# Nanobody mutations at the interface with a thioredoxin-like protein

The target was a bacterial thioredoxin-like fold domain-containing protein.

Target sequence: MDIKILGPGCPKCHETEKVVREAVAEAGADAAVEKVTDVMQIAGYGVFGTPAVVIDGAVKCVGKVPKKDEVITWLKK

Starting nanobody, numbered sequentially along the chain: QVQLQESGGGLVQAGGSLRLSCAASGTDIIILLMGWYRQAPGKERELVASISIRGKEHYADSVKGRFTISRDNAKNTVYLQMNSLKPEDTAVYYCAVLVVYPADPSALNQYWGQGTQVTVSS

Co-folded model of the target and the binder:
């Protein structure tokens, strides 16, 4: 499972990373979590806001910090 | 501060074509991504197409093969060529841009147009 966290380093972006990593640990998921901070690369995902969470190429949220429970739900797919 | 000027909407018969344009203006900006969302009555706003500053394109499955997005970076203008239009394409189309100011490269700013009506009659 490949998880990308898109954001150039804003406070919401840091909080999103924390929530996602906690959710992965709590769910016991086998996931690689990577931050994407380069704005040119972020734009290449076609998202009009940050933070954004992309799981296995599918955009899960844009422009908000997700709830840990939401992330756990995405990981159980 | 970014301003968006949309044009090109209107009424067209099914099977017809329209070309939407959106020109973005602002001081000391880099427009990383430009594109279009649409919203039909009673439906949620959905992404139609986007194109990055490096030319990477994305399309909704419902428009692939019929719509083509392009941008002119010298004019900060995005175009959506809509061919083989269907009544289900009827919606308000909103221009969207993602902008970075070089003075604060850690902040990405989203701007939306006011929307332009596209109506496809049978």
């Amino acid at each position: 499972m490949d998880i990308k966290i898109l954001g150039p380093g804003c406070p919401k972006c840091h909080e999103t990373e924390k929530v996602v990593r906690e959710a992965v640990a709590e769910a016991g998921a086998d996931a690689a979590v990577e931050k994407v901070t380069d704005v040119m690369q972020i734009a290449g995902y076609g998202v009009f806001g940050t933070p954004a969470v992309v799981i296995d190429g599918a955009v899960k949220c844009v422009g908000k910090v997700p709830k840990k429970d939401e992330v756990i739900t995405w990981l159980k797919k | 501060q970014v301003q968006l000027q949309e044009s090109g909407g209107g009424l067209v018969q099914a099977g017809g074509s329209l070309r939407l344009s959106c020109a973005a203006s602002g001081t000391d900006i880099i427009i990383l991504l430009m594109g279009w969302y649409r919203q039909a009555p009673g439906k949620e706003r959905e992404l139609v197409a986007s194109i990055s500053i490096r030319g990477k394109e994305h399309y909704a499955d419902s428009v692939k093969g019929r719509f083509t997005i392009s941008r002119d970076n010298a004019k900060n203008t995005v175009y959506l060529q809509m061919n083989s239009l269907k009544p289900e394409d009827t919606a308000v189309y909103y221009c969207a841009v993602l902008v970075v100011y070089p003075a604060d490269p850690s902040a990405l700013n989203q701007y939306w147009g006011q929307g332009t009506q596209v109506t496809v009659s049978s």

Every structure and every effect on binding described here came from computation, not from experiment.

## A96->V

Computationally, the binder carrying A96->V compared favorably with the starting design. In CDR3, both alanine and valine lay against F48, an aromatic residue in a target loop. Valine's two extra methyl groups probably filled the space beside the ring more completely. Although binder Q110 lost its packing against the same residue, this candidate became the incumbent.

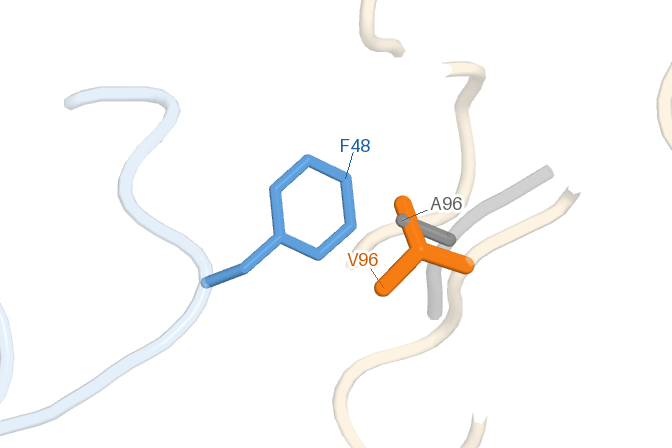
A96->V beside target F48, with the old side chain in gray, the new one in orange and target residues in blue. Here and below, any dashes link polar atoms that lie close in one sampled model; the text follows the consensus of the predictions, so the two can differ.

## M34->K + Q110->T

Variant M34->K + Q110->T behaved as an improved binder in the model. In CDR3, T110 kept the hydrogen bond that glutamine had made to the backbone of target F48 and restored packing against that residue. CDR1 position 34 only grazed F48 as either methionine or lysine. The compact, partly nonpolar threonine was thus the likelier contributor, although it was not tested alone. Both mutations were carried forward.

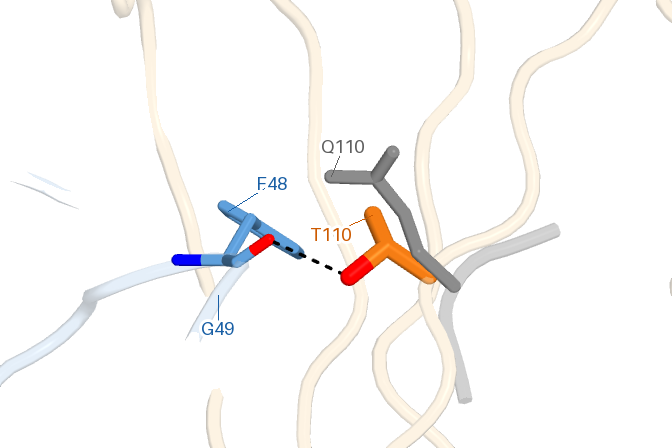
Q110->T with target F48 and G49.

## V96->W + V97->I

Our model estimated that V96->W + V97->I greatly diminished binding relative to the incumbent. No reliable bound arrangement emerged. Of these CDR3 residues, V96 had rested against target F48, whereas V97 had been peripheral to it. A site that suited valine plausibly lacked room for an indole ring, but the isoleucine could also have contributed.

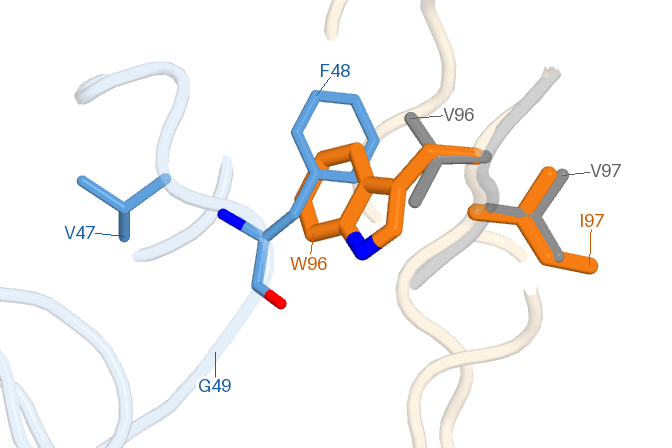
V96->W + V97->I laid onto the earlier design's pose, with target V47, F48 and G49.

## L33->V + L108->H

The L33->V + L108->H pair was predicted to compromise affinity severely, and the binder could not be placed with confidence. In the incumbent, L33 of CDR1 covered target G46, V47 and F48, while L108 of CDR3 met target P8, V39 and I42. Shortening one leucine and making the other polar may have weakened two hydrophobic contact areas at once.

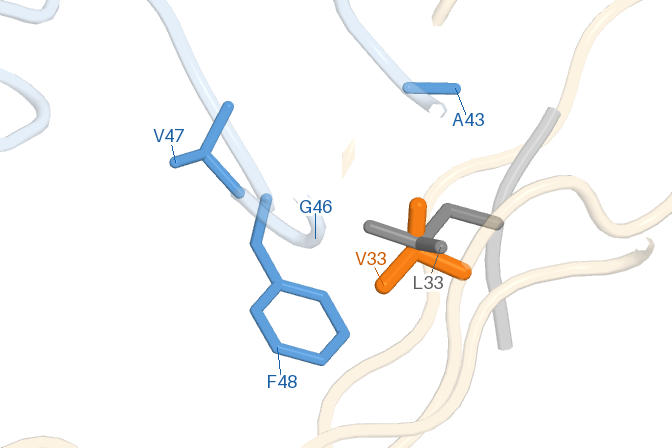
L33->V with target A43, G46, V47 and F48.

## K34->Y + T110->Q

The predicted effect of K34->Y + T110->Q was much weaker binding. Like lysine, Y34 made only marginal contact with target F48. Q110 retained the hydrogen bond to the F48 backbone but lacked threonine's packing. Binder L32 also disengaged from target M40, and binder S52 from target A43. The result was consistent with a preference for threonine at 110, though the bulky tyrosine may have disturbed its neighbors as well.

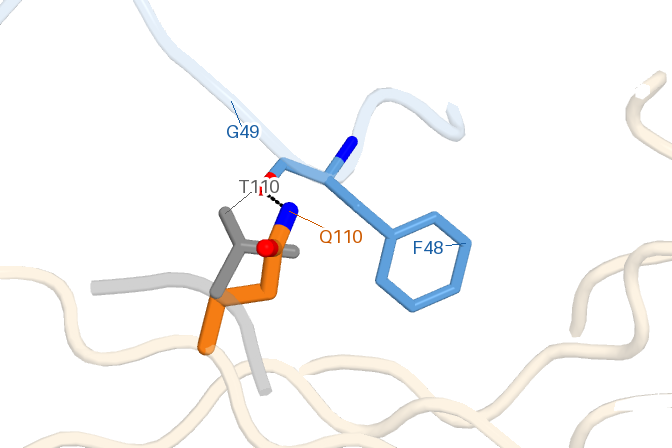
T110->Q with target F48 and G49.

## S52->V

In the computation, the binder carrying S52->V bound less favorably than the incumbent. In CDR2, serine had sat against A43 of the target helix, whereas valine only brushed A43 and G44. Binder L32 and L98 gained contact with A43, but binder L32, K56 and H58 lost packing with target M40, G44 and Y45, respectively. This single mutation suggested that a branched, nonpolar side chain at 52 unsettled the fit along the helix.

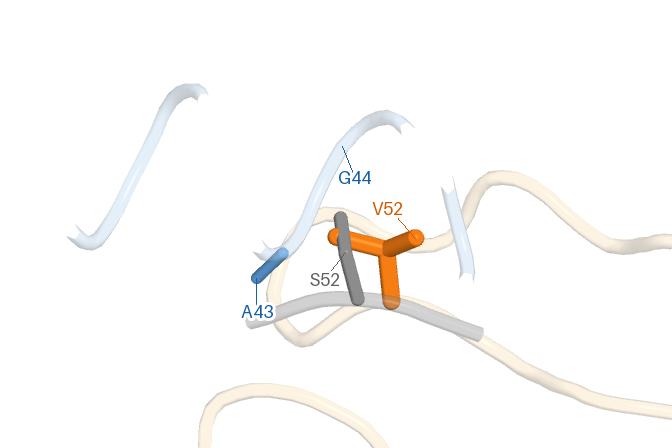
S52->V with target A43 and G44.

## L32->I + L98->R

Variant L32->I + L98->R was modelled as a heavily compromised binder. In CDR1, I32 kept leucine's contacts with target V39 and M40 and added A43. In CDR3, R98 remained against target F48, reached G49 and hydrogen-bonded to T50. Binder V100 gained target V39, while binder I53 lost M40. These mostly expanded contacts did not explain the decline. One possible cost was removing water from a charged arginine in a largely nonpolar site.

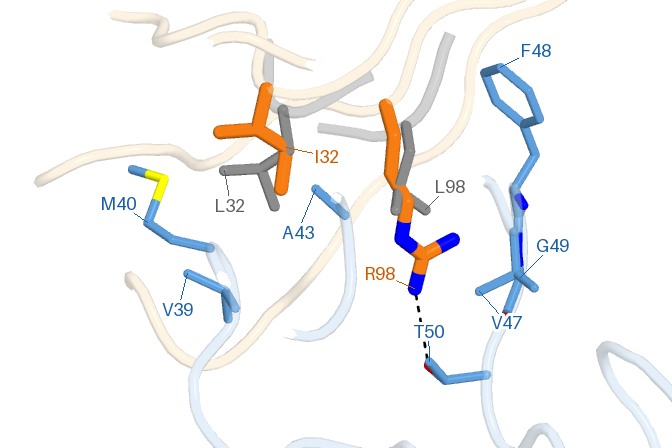
L32->I + L98->R with target V39, M40, A43 and V47 through T50.

## K34->M + S52->D

The model estimated that K34->M + S52->D left binding essentially unchanged. The restored M34 stayed at the fringe of target F48, and D52 preserved serine's contact with target A43. Binder R54 gained a hydrogen bond to the backbone of target M40, while binder L32 lost its packing there. Position 52 therefore appeared to tolerate a short polar residue, at least alongside M34. Neither mutation was retained.

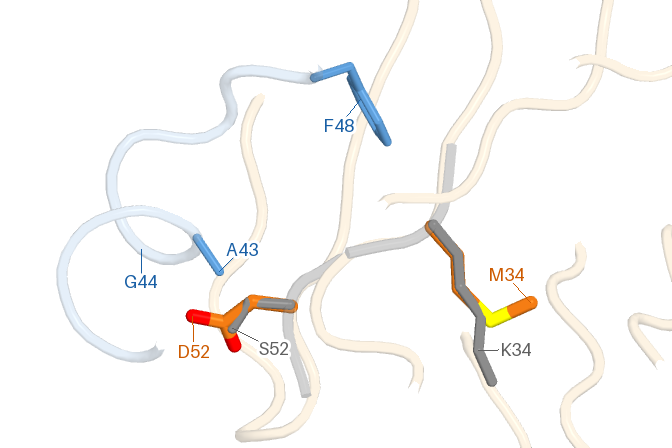
K34->M + S52->D with target A43, G44 and F48.

## K34->M + S50->N

The K34->M + S50->N pair boosted predicted affinity for the target. In CDR2, N50 maintained serine's contact with target F48 and added a hydrogen bond to the backbone of target G46. An amide suits such a site, because glycine leaves its backbone accessible. The gain came despite lost packing between binder L47 and target F48, and between binder H58 and target G46.

M34 remained peripheral and had also appeared in the preceding, neutral candidate, which pointed to asparagine without isolating it. The new incumbent carried N50, V96 and T110, with the original methionine back at 34.

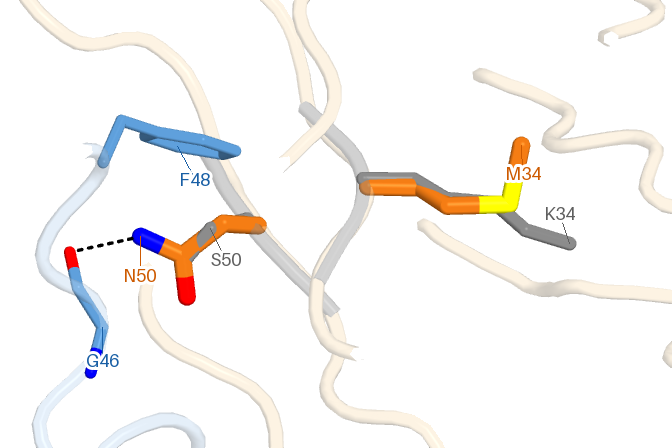
K34->M + S50->N with target G46 and F48.

## L33->R + S52->V

With L33->R + S52->V, binding was expected to become far weaker, and no dependable complex was obtained. L33 had lain along target G46 through F48, and S52 against target A43. Valine at 52 had already been unfavorable alone in an earlier background. Placing a long, charged arginine against the nonpolar loop probably added to that penalty.

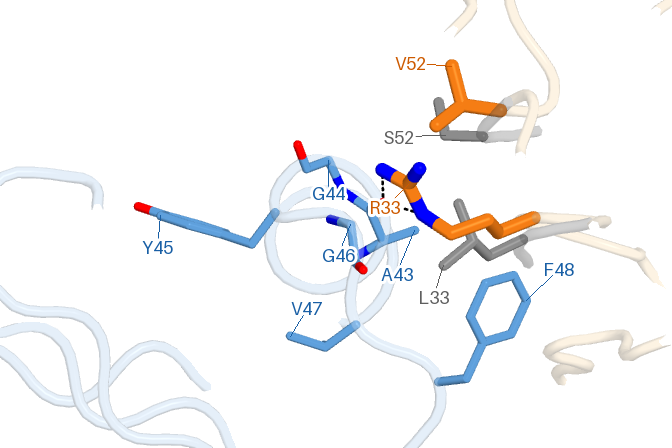
L33->R + S52->V with target A43 through F48.

## L108->F + T110->F

Computationally, the binder carrying L108->F + T110->F fell far below the incumbent. F108 kept target P8 and V39 and added I42. F110 spread across target F48, G49 and T50, but the hydrogen bond to the F48 backbone disappeared. Binder L32 and L98 gained helix contacts, whereas binder L33, S52 and R54 lost target V47, A43 and M40, respectively. The two rings seemed to shift the binder, and the added nonpolar contact evidently did not offset the losses.

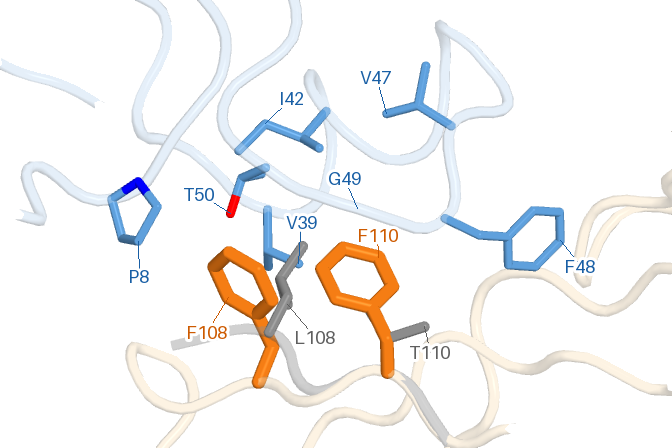
L108->F + T110->F, with the old binder laid onto the new pose, near target P8, V39, I42 and V47 through T50.

## L98->F + P105->I

Variant L98->F + P105->I behaved as a poorer binder in the prediction. F98 retained target F48 and extended to G49. Further along CDR3, proline had only skimmed target P8 and V39, whereas I105 settled against V39. The contacts offered no clear reason for the decline. Losing proline may have loosened the loop, or the rigid phenyl ring may have fitted less well than leucine.

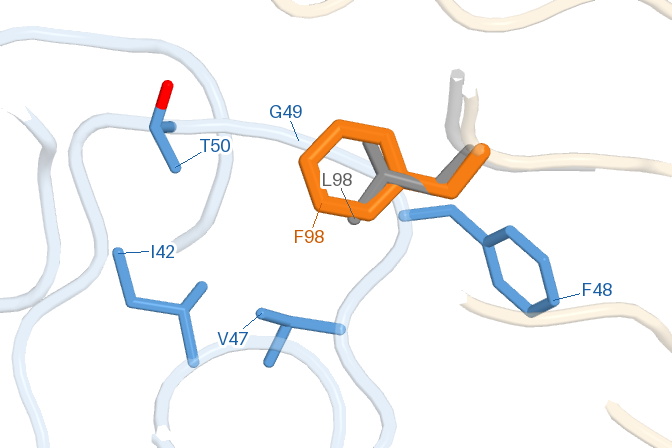
L98->F with target I42 and V47 through T50.

## L32->Y + L98->Y

Our model estimated that L32->Y + L98->Y sharply diminished binding, and it found no convincing placement for the binder. L32 had contacted target V39 and M40, and L98 had flanked target F48. Both tyrosines brought a large ring and a hydroxyl group to nonpolar surfaces, so crowding or an unpaired polar group at either site could have been responsible.

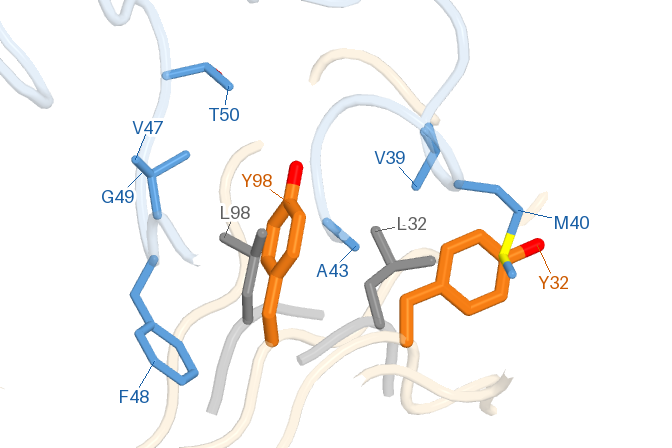
L32->Y + L98->Y with target V39, M40, A43 and V47 through T50.

## L32->Q + L98->M

The L32->Q + L98->M pair substantially compromised computed affinity. Where leucine had fitted against target V39 and M40, Q32 made only glancing contact with these residues and A43. M98 kept target F48 and added A43. Binder V100 gained target V39, but binder L108 lost P8. A polar amide facing the hydrophobic helix was a plausible liability, although the methionine could not be excluded.

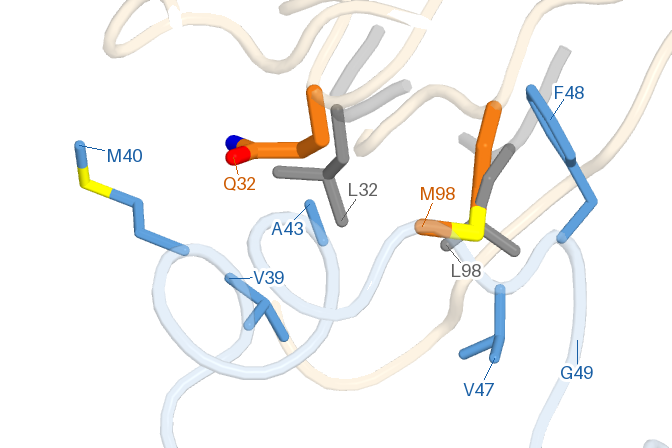
L32->Q + L98->M with target V39, M40, A43 and V47 through G49.

## S52->I + H58->I

The expected effect of S52->I + H58->I was a large loss of binding strength. Like valine earlier, I52 was only loosely associated with target A43 and G44. In CDR2, H58 had hydrogen-bonded to the backbone of target G44 and leaned against Y45, whereas I58 made no stable contact. The bond from binder N50 to target G46 also vanished, as did packing of binder L32 with target M40 and binder L33 with target V47. New contacts from binder L98 and L108 to target A43 and I42, respectively, apparently could not replace the two backbone hydrogen bonds.

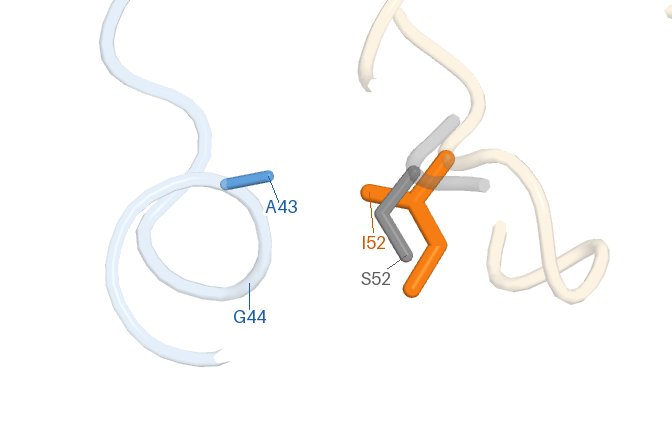
S52->I with target A43 and G44.

## L33->Y + S106->M

By computation, the binder carrying L33->Y + S106->M compared very unfavorably with the incumbent, and its position on the target was unresolved. L33 had lined target G46 through F48, while S106 in CDR3 had only approached target P8, G9 and C10. Tyrosine may have been too bulky for the loop. Smaller, charged and aromatic replacements for L33 had now all accompanied the loss of a reliable complex, although each came with a second mutation.

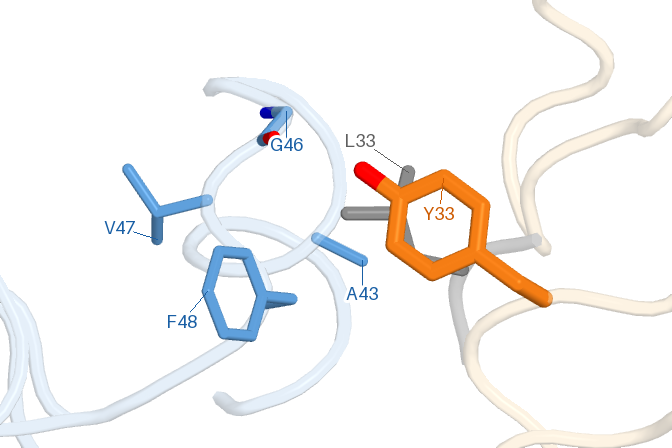
L33->Y with target A43, G46, V47 and F48.

## Final design and target preferences

The best design overall was S50->N + A96->V + Q110->T. It had a confidently modelled interface and was predicted to bind far better than the starting nanobody.

Final sequence: QVQLQESGGGLVQAGGSLRLSCAASGTDIIILLMGWYRQAPGKERELVANISIRGKEHYADSVKGRFTISRDNAKNTVYLQMNSLKPEDTAVYYCVVLVVYPADPSALNTYWGQGTQVTVSS

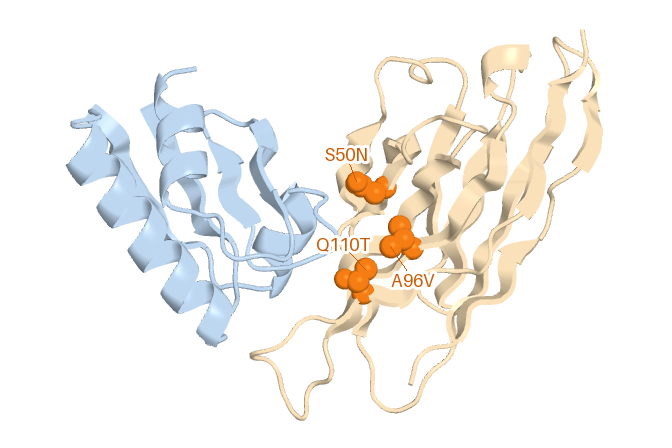
The final complex, with the target in pale blue, the binder in pale orange and side chains that differ from the start as orange spheres.

The predictions favored a close fit around target F48, supplied by binder L33, framework Y37, N50, V96, L98 and T110. Medium-sized aliphatic residues suited positions 33, 96 and 98. On the neighboring surface, binder L32, I53 and R54 covered target M40, L32 also met V39, and L108 bridged target P8 and V39. Every candidate that replaced leucine at 32, 33, 98 or 108 fared worse, though always as a double mutant.

The favored polar residues engaged the target's backbone: binder H58 at G44, N50 at G46 and T110 at F48. Binder position 52, facing target A43, accommodated serine or aspartate, and peripheral position 34 accepted methionine or lysine.

The predictions argued against branched hydrophobic residues at 52, new aromatic rings or charges within the nonpolar contact area, and mutations that sacrificed a backbone hydrogen bond. Additional contact alone was a poor guide, and the model favored modest changes in size that kept the existing fit intact.